# Nanobody design review: a Treponema 3'-5' exonuclease

The starting design is a nanobody (VHH) whose CDR2 and CDR3 sit against a helix near the C-terminus of the target, a 3'-5' exonuclease from Treponema. All structures and outcomes here are computed predictions, and no binding was measured.

Target sequence: MKVLWCDTETTGLKPENSGAFQVAMLFKHGMDKTKVWQRLFFLNPLDEEKGILYHEEAYETHGVKKETIEGYAKAAEVMPKIASFFLEYGKGFTDEGKFEKMYFAGYNPLFDWQHLDELFKRYTEYKMSDFFEPKLLDVLEQVKRATAMGKLNTVNKKLTTVCKSLEIPLVNAHDAMGDIEATRELAIRLQRIGVPLVL

Starting nanobody: QVKLEESGGGLVQAGGSLRLSCAASGSIDDNMIMGWFRQAPGKEREFVADILLDDGDTYYADSVKGRFTIYRDNYKNTVYLQMNSLKPEDTAVYYCNAQRLFTTDAYWGQGTQVTVSS

Numbering is sequential along each chain, and residues are the binder's unless marked as the target's. D50 and D57 form salt bridges with target R192, while I33, L52 and Y59 pack around it. F102 nestles among target W5, A187, I188 and L197, and L101 also touches target I188. Q99 and the backbones of R100 and F102 hydrogen-bond to target Q191. At the edges, D29 pairs with target K33, N31 with target K28, and D54 rests on target T34, while T104 meets target V198 and L199.

Each mutant is built on the baseline, the best design so far.

1. N31→Q + Y59→R + R100→H + F102→L ranks far lower than the starting design. No reliable pose emerges. Leucine may underfill the hydrophobic site of F102, and R59 would bring positive charge near target R189 and R192.

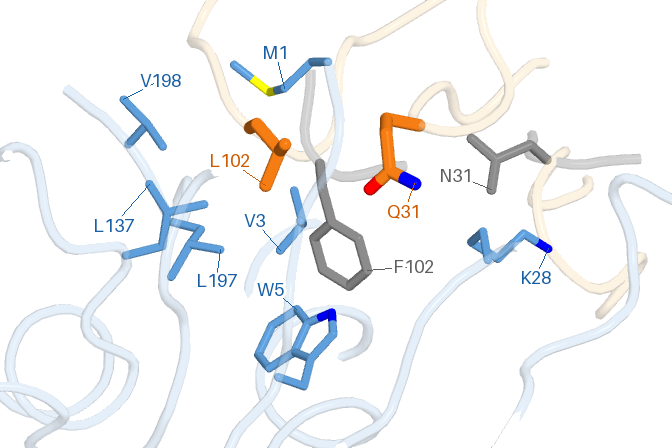
F102→L and N31→Q near target W5, K28 and L197, with old side chains gray, new ones orange and target residues blue. The close-ups each come from a single predicted structure, whose polar contacts are dashed; the description keeps to bonds found in a majority of the models.

2. D54→Y + Y59→M + F102→V + T104→I is expected to hurt severely. The binder cannot be placed with confidence. Losing the F102 ring is again a plausible cause, though three other contacting residues change too.

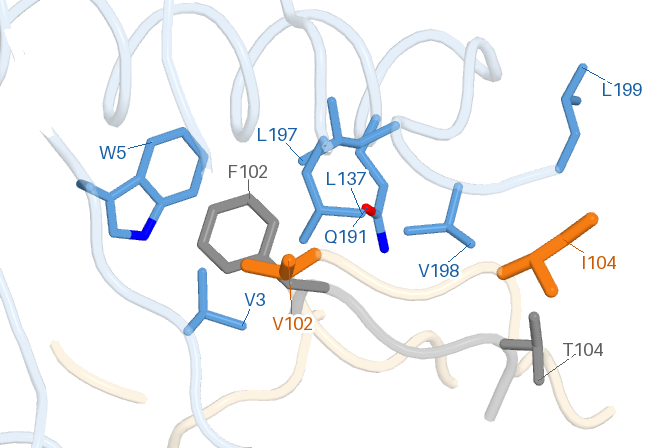
F102→V and T104→I near target W5, L197, V198 and L199.

3. N31→L + M34→I + Y59→L ranks higher and becomes the baseline. L59 keeps the tyrosine's packing against target R189 and R192 but leaves target I193, which framework F37 now reaches along with target G194. The smaller side chain may let the framework approach. M32 gains target M31, L52 leaves target I188, and position 31 loses its hydrogen bond. Neither L31 nor I34 makes a lasting contact.

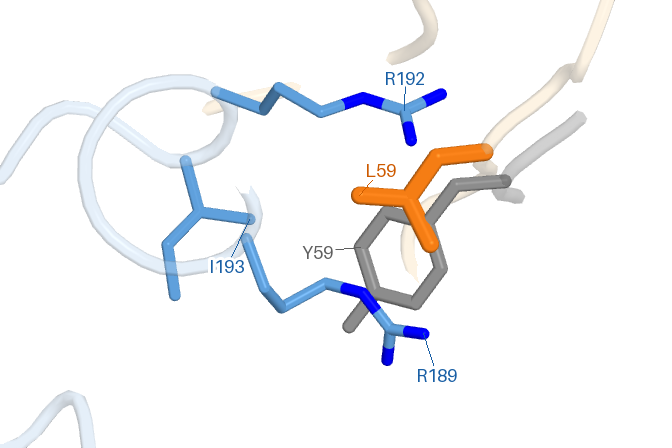
Y59→L beside target R189, R192 and I193.

4. With I33→F + D54→E + L59→W, predicted affinity is much lower. The pose is uncertain. I33 and L59 both flank target R192 in the baseline, so two aromatic rings may crowd it.

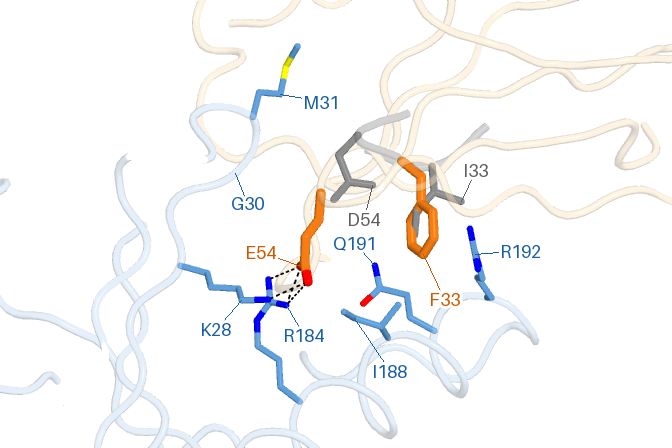
D54→E and I33→F near target M31, R184 and R192.

5. L52→W + D54→M + L101→T ranks far lower. No dependable complex is modelled. Tryptophan may be too bulky beside target R192, and threonine offers less hydrophobic surface to target I188.

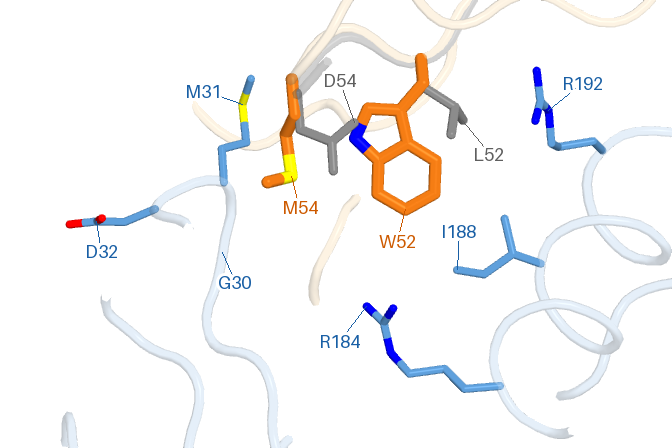
D54→M and L52→W, laid onto the baseline pose, near target M31, I188 and R192.

6. L52→F + T58→L + R100→F + L101→G is expected to hurt badly. Glycine removes the side chain that lay against target I188, and positions 100 and 102 both lose their backbone hydrogen bonds to target Q191, suggesting a loosened CDR3. F52 reaches target I188 as well as R192, while L58, like the threonine, only grazes that arginine. Packing against target M31 also disappears.

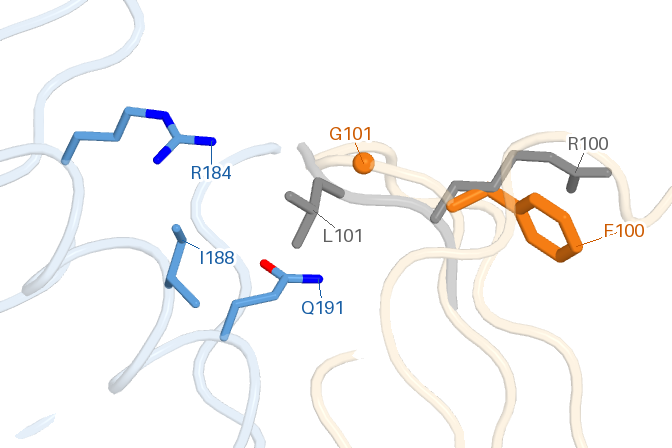
L101→G and R100→F near target R184, I188 and Q191.

7. For L52→E + R100→L + T104→Y, predicted affinity is far lower. The placement is unreliable. Glutamate adds charge near the already acidic D50 and D57, and tyrosine may not fit where T104 meets target V198 and L199.

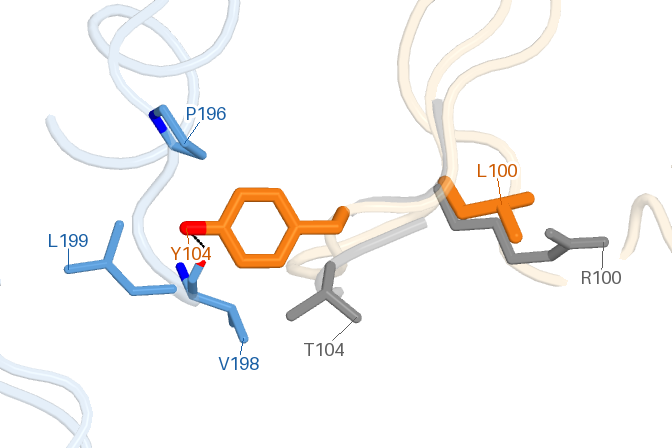
T104→Y and R100→L near target P196, V198 and L199.

8. L59→Y + T103→Y + T104→L ranks much lower. It yields no trustworthy pose. Since the starting design docks with Y59, suspicion falls more on the enlarged CDR3 side chains beside target V198.

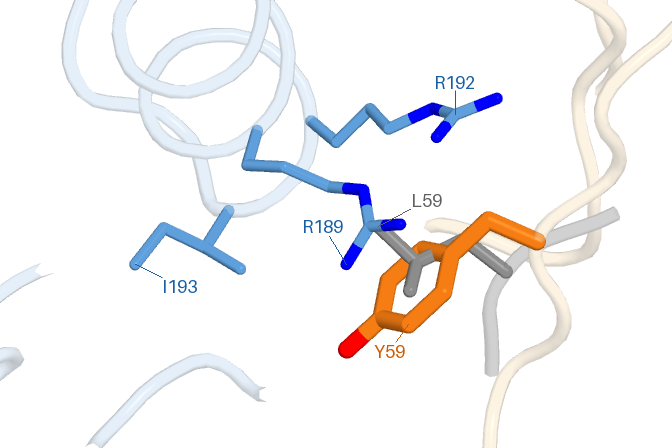
L59→Y beside target R189, R192 and I193.

9. D50→Y + D54→S + L101→P is expected to hurt greatly. The new contacts are unresolved, but tyrosine cannot replace the D50 salt bridge to target R192, and proline may distort the backbone that runs past target Q191.

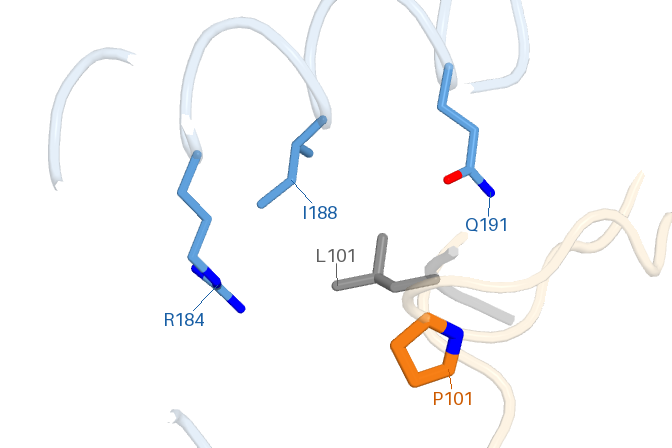
L101→P, laid onto the baseline pose, near target R184, I188 and Q191.

10. M32→L + L59→M + L101→F ranks far lower. L32 moves from target M31 to target I188, which F101 still touches and L52 now joins. The binder shifts, M59 loses target R189, and framework F37 and F47 let go of target R192, I193 and G194. Extra bulk around target I188 may tip the framework away.

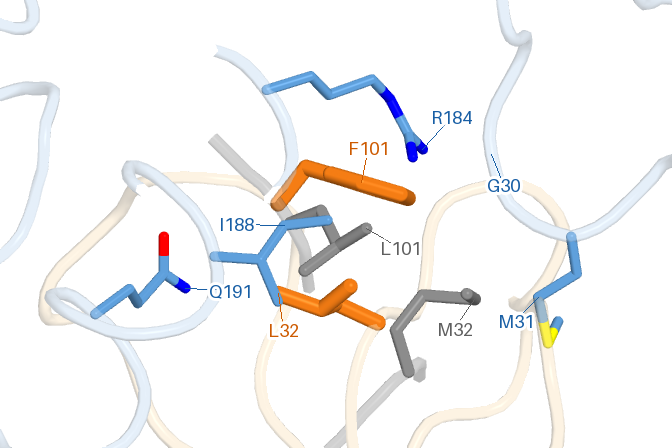
L101→F and M32→L near target M31, I188 and Q191.

11. Predicted affinity is much lower with D50→E + L53→V + D54→S. No clear pose is found. E50 keeps the charge, so the salt bridge to target R192 may depend on side-chain length, though the other swaps could contribute.

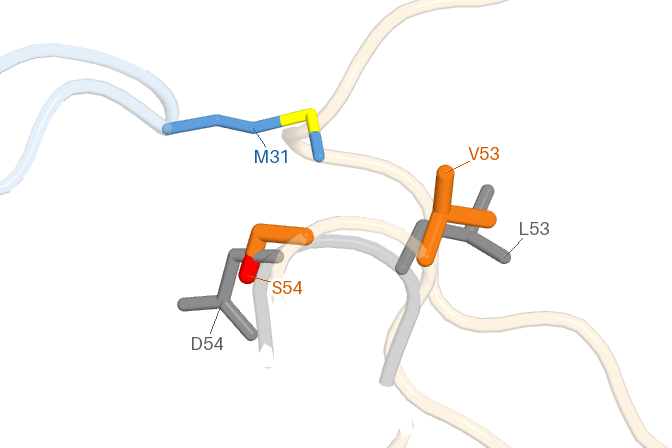
D54→S and L53→V, laid onto the baseline pose, near target M31.

12. D54→Y + L59→W + F102→N is expected to hurt sharply. The binder's position is left in doubt. Polar asparagine seems a poor match for the site lined by target W5 and L197, and W59 may crowd target R192.

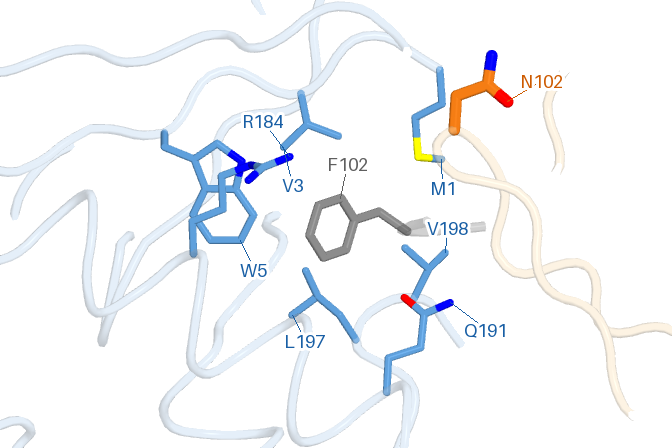
F102→N, laid onto the baseline pose, near target W5, Q191 and L197.

13. I33→F + D54→E + D57→S ranks far lower. The model settles on no firm pose. Serine cannot supply the D57 salt bridge to target R192, and F33 would add bulk against the same arginine.

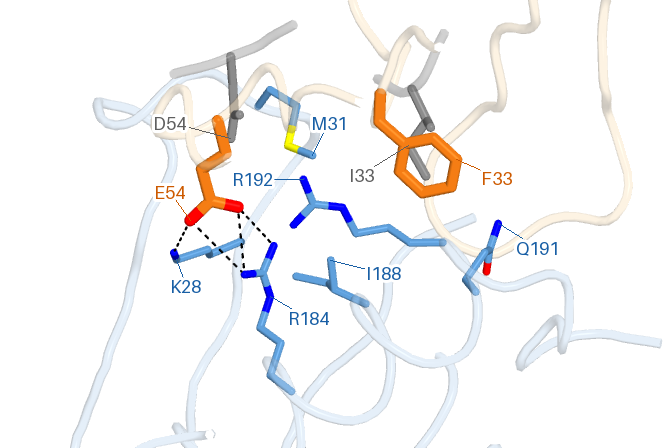
D54→E and I33→F near target M31, Q191 and R192.

14. D29→S + D54→E + R100→I is expected to help and becomes the baseline. Position 54 trades target M31 for target G30 and a salt bridge to target R184, plausibly through glutamate's longer reach. I100 keeps the backbone hydrogen bond to target Q191, and position 29 has no stable contact before or after. As the pose shifts, D30, I33 and L52 gain target G30, Q191 and I188 respectively, while M32 and F37 lose their packing.

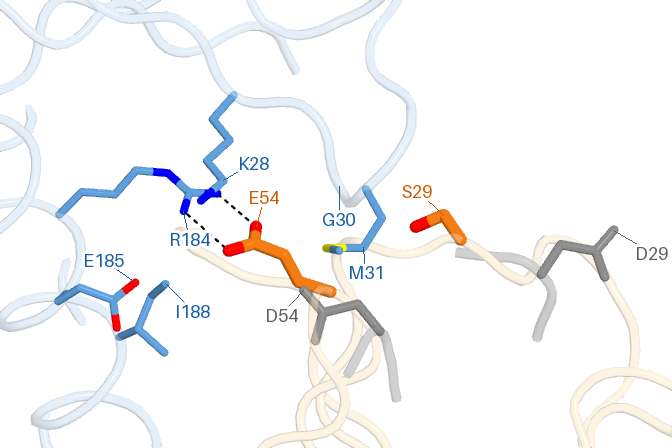
D54→E and D29→S near target G30, M31 and R184.

15. With S29→D + I33→Y + L59→Y + A106→S, predicted affinity is far lower. No convincing pose remains. Two swaps restore starting residues and A106 has no regular target partner, leaving a ring at 33, against target Q191 and R192, as the likeliest problem.

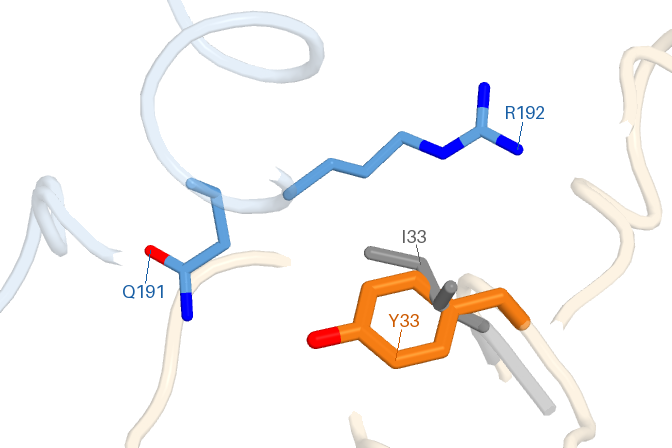
I33→Y beside target Q191 and R192.

16. D30→F + L31→T + T104→S ranks lower. Position 30 moves from target G30 to target M31. T31 gives up the leucine's packing against target H29, and S104 only brushes target V198. These losses may outweigh the packing that D50 and L59 regain on target R192 and R189.

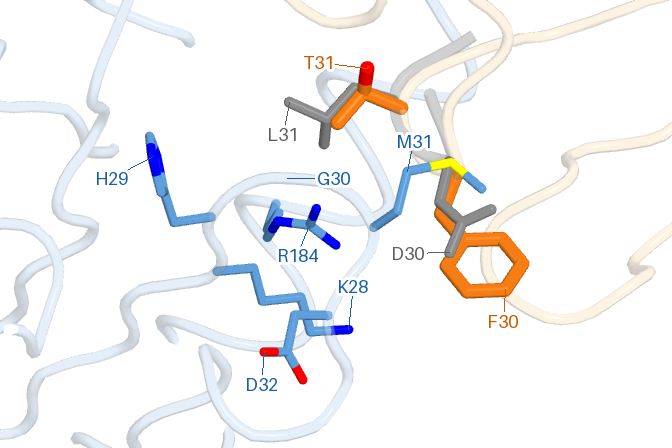
D30→F and L31→T near target H29, G30 and M31.

17. M32→E + L52→F + T103→S + D105→E has higher predicted affinity and is carried forward. E32 forms a salt bridge with target K28 where methionine had no steady partner, and F52 spans target I188 and R192 where leucine packed only against the former. Either could explain the gain, while positions 103 and 105 stay peripheral. The pose shifts, returning F37 and F47 to the target and breaking the E54 salt bridge to target R184.

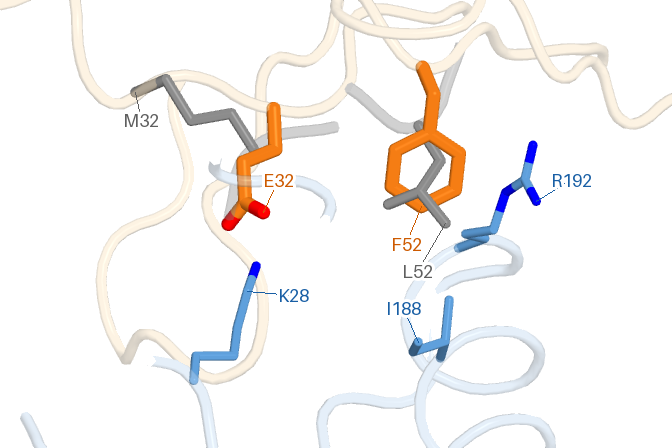
L52→F and M32→E near target K28, I188 and R192.

Mutant 17 is the best design overall, ranking far higher than the start with a confidently predicted interface. It carries D29→S + N31→L + M32→E + M34→I + L52→F + D54→E + Y59→L + R100→I + T103→S + D105→E.

Final nanobody: QVKLEESGGGLVQAGGSLRLSCAASGSISDLEIIGWFRQAPGKEREFVADIFLEDGDTLYADSVKGRFTIYRDNYKNTVYLQMNSLKPEDTAVYYCNAQILFSTEAYWGQGTQVTVSS

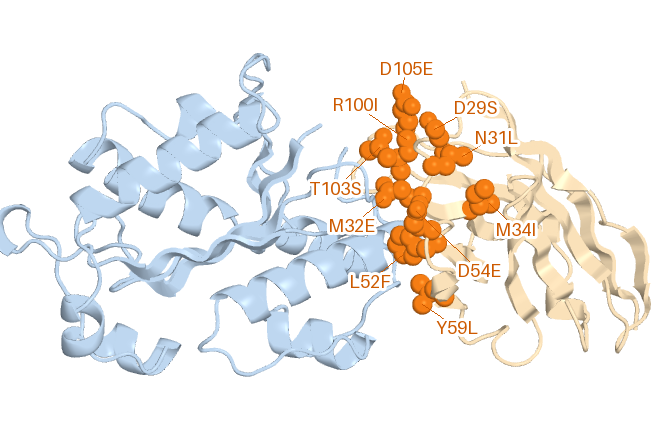
The final complex, with the target pale blue, the binder pale orange and side chains that differ from the start as orange spheres.

No swap is tested alone, so the preferences at each position are inferences. The predictions favor enclosing target R192 with aspartates at 50 and 57, compact aliphatic side chains at 33 and 59, and leucine or phenylalanine at 52. In CDR3 they favor F102 in the hydrophobic site by target W5, L101 on target I188 and T104 on target V198, with Q99 and the loop backbone hydrogen-bonded to target Q191. At the rim, glutamates that reach target K28 or R184 accompany gains, though the final design keeps only the K28 bridge.

The predictions argue against aromatic rings at 33, tryptophan at 52 or 59, bulky residues at 104, and replacing D50, D57, L101 or F102, even with similar side chains.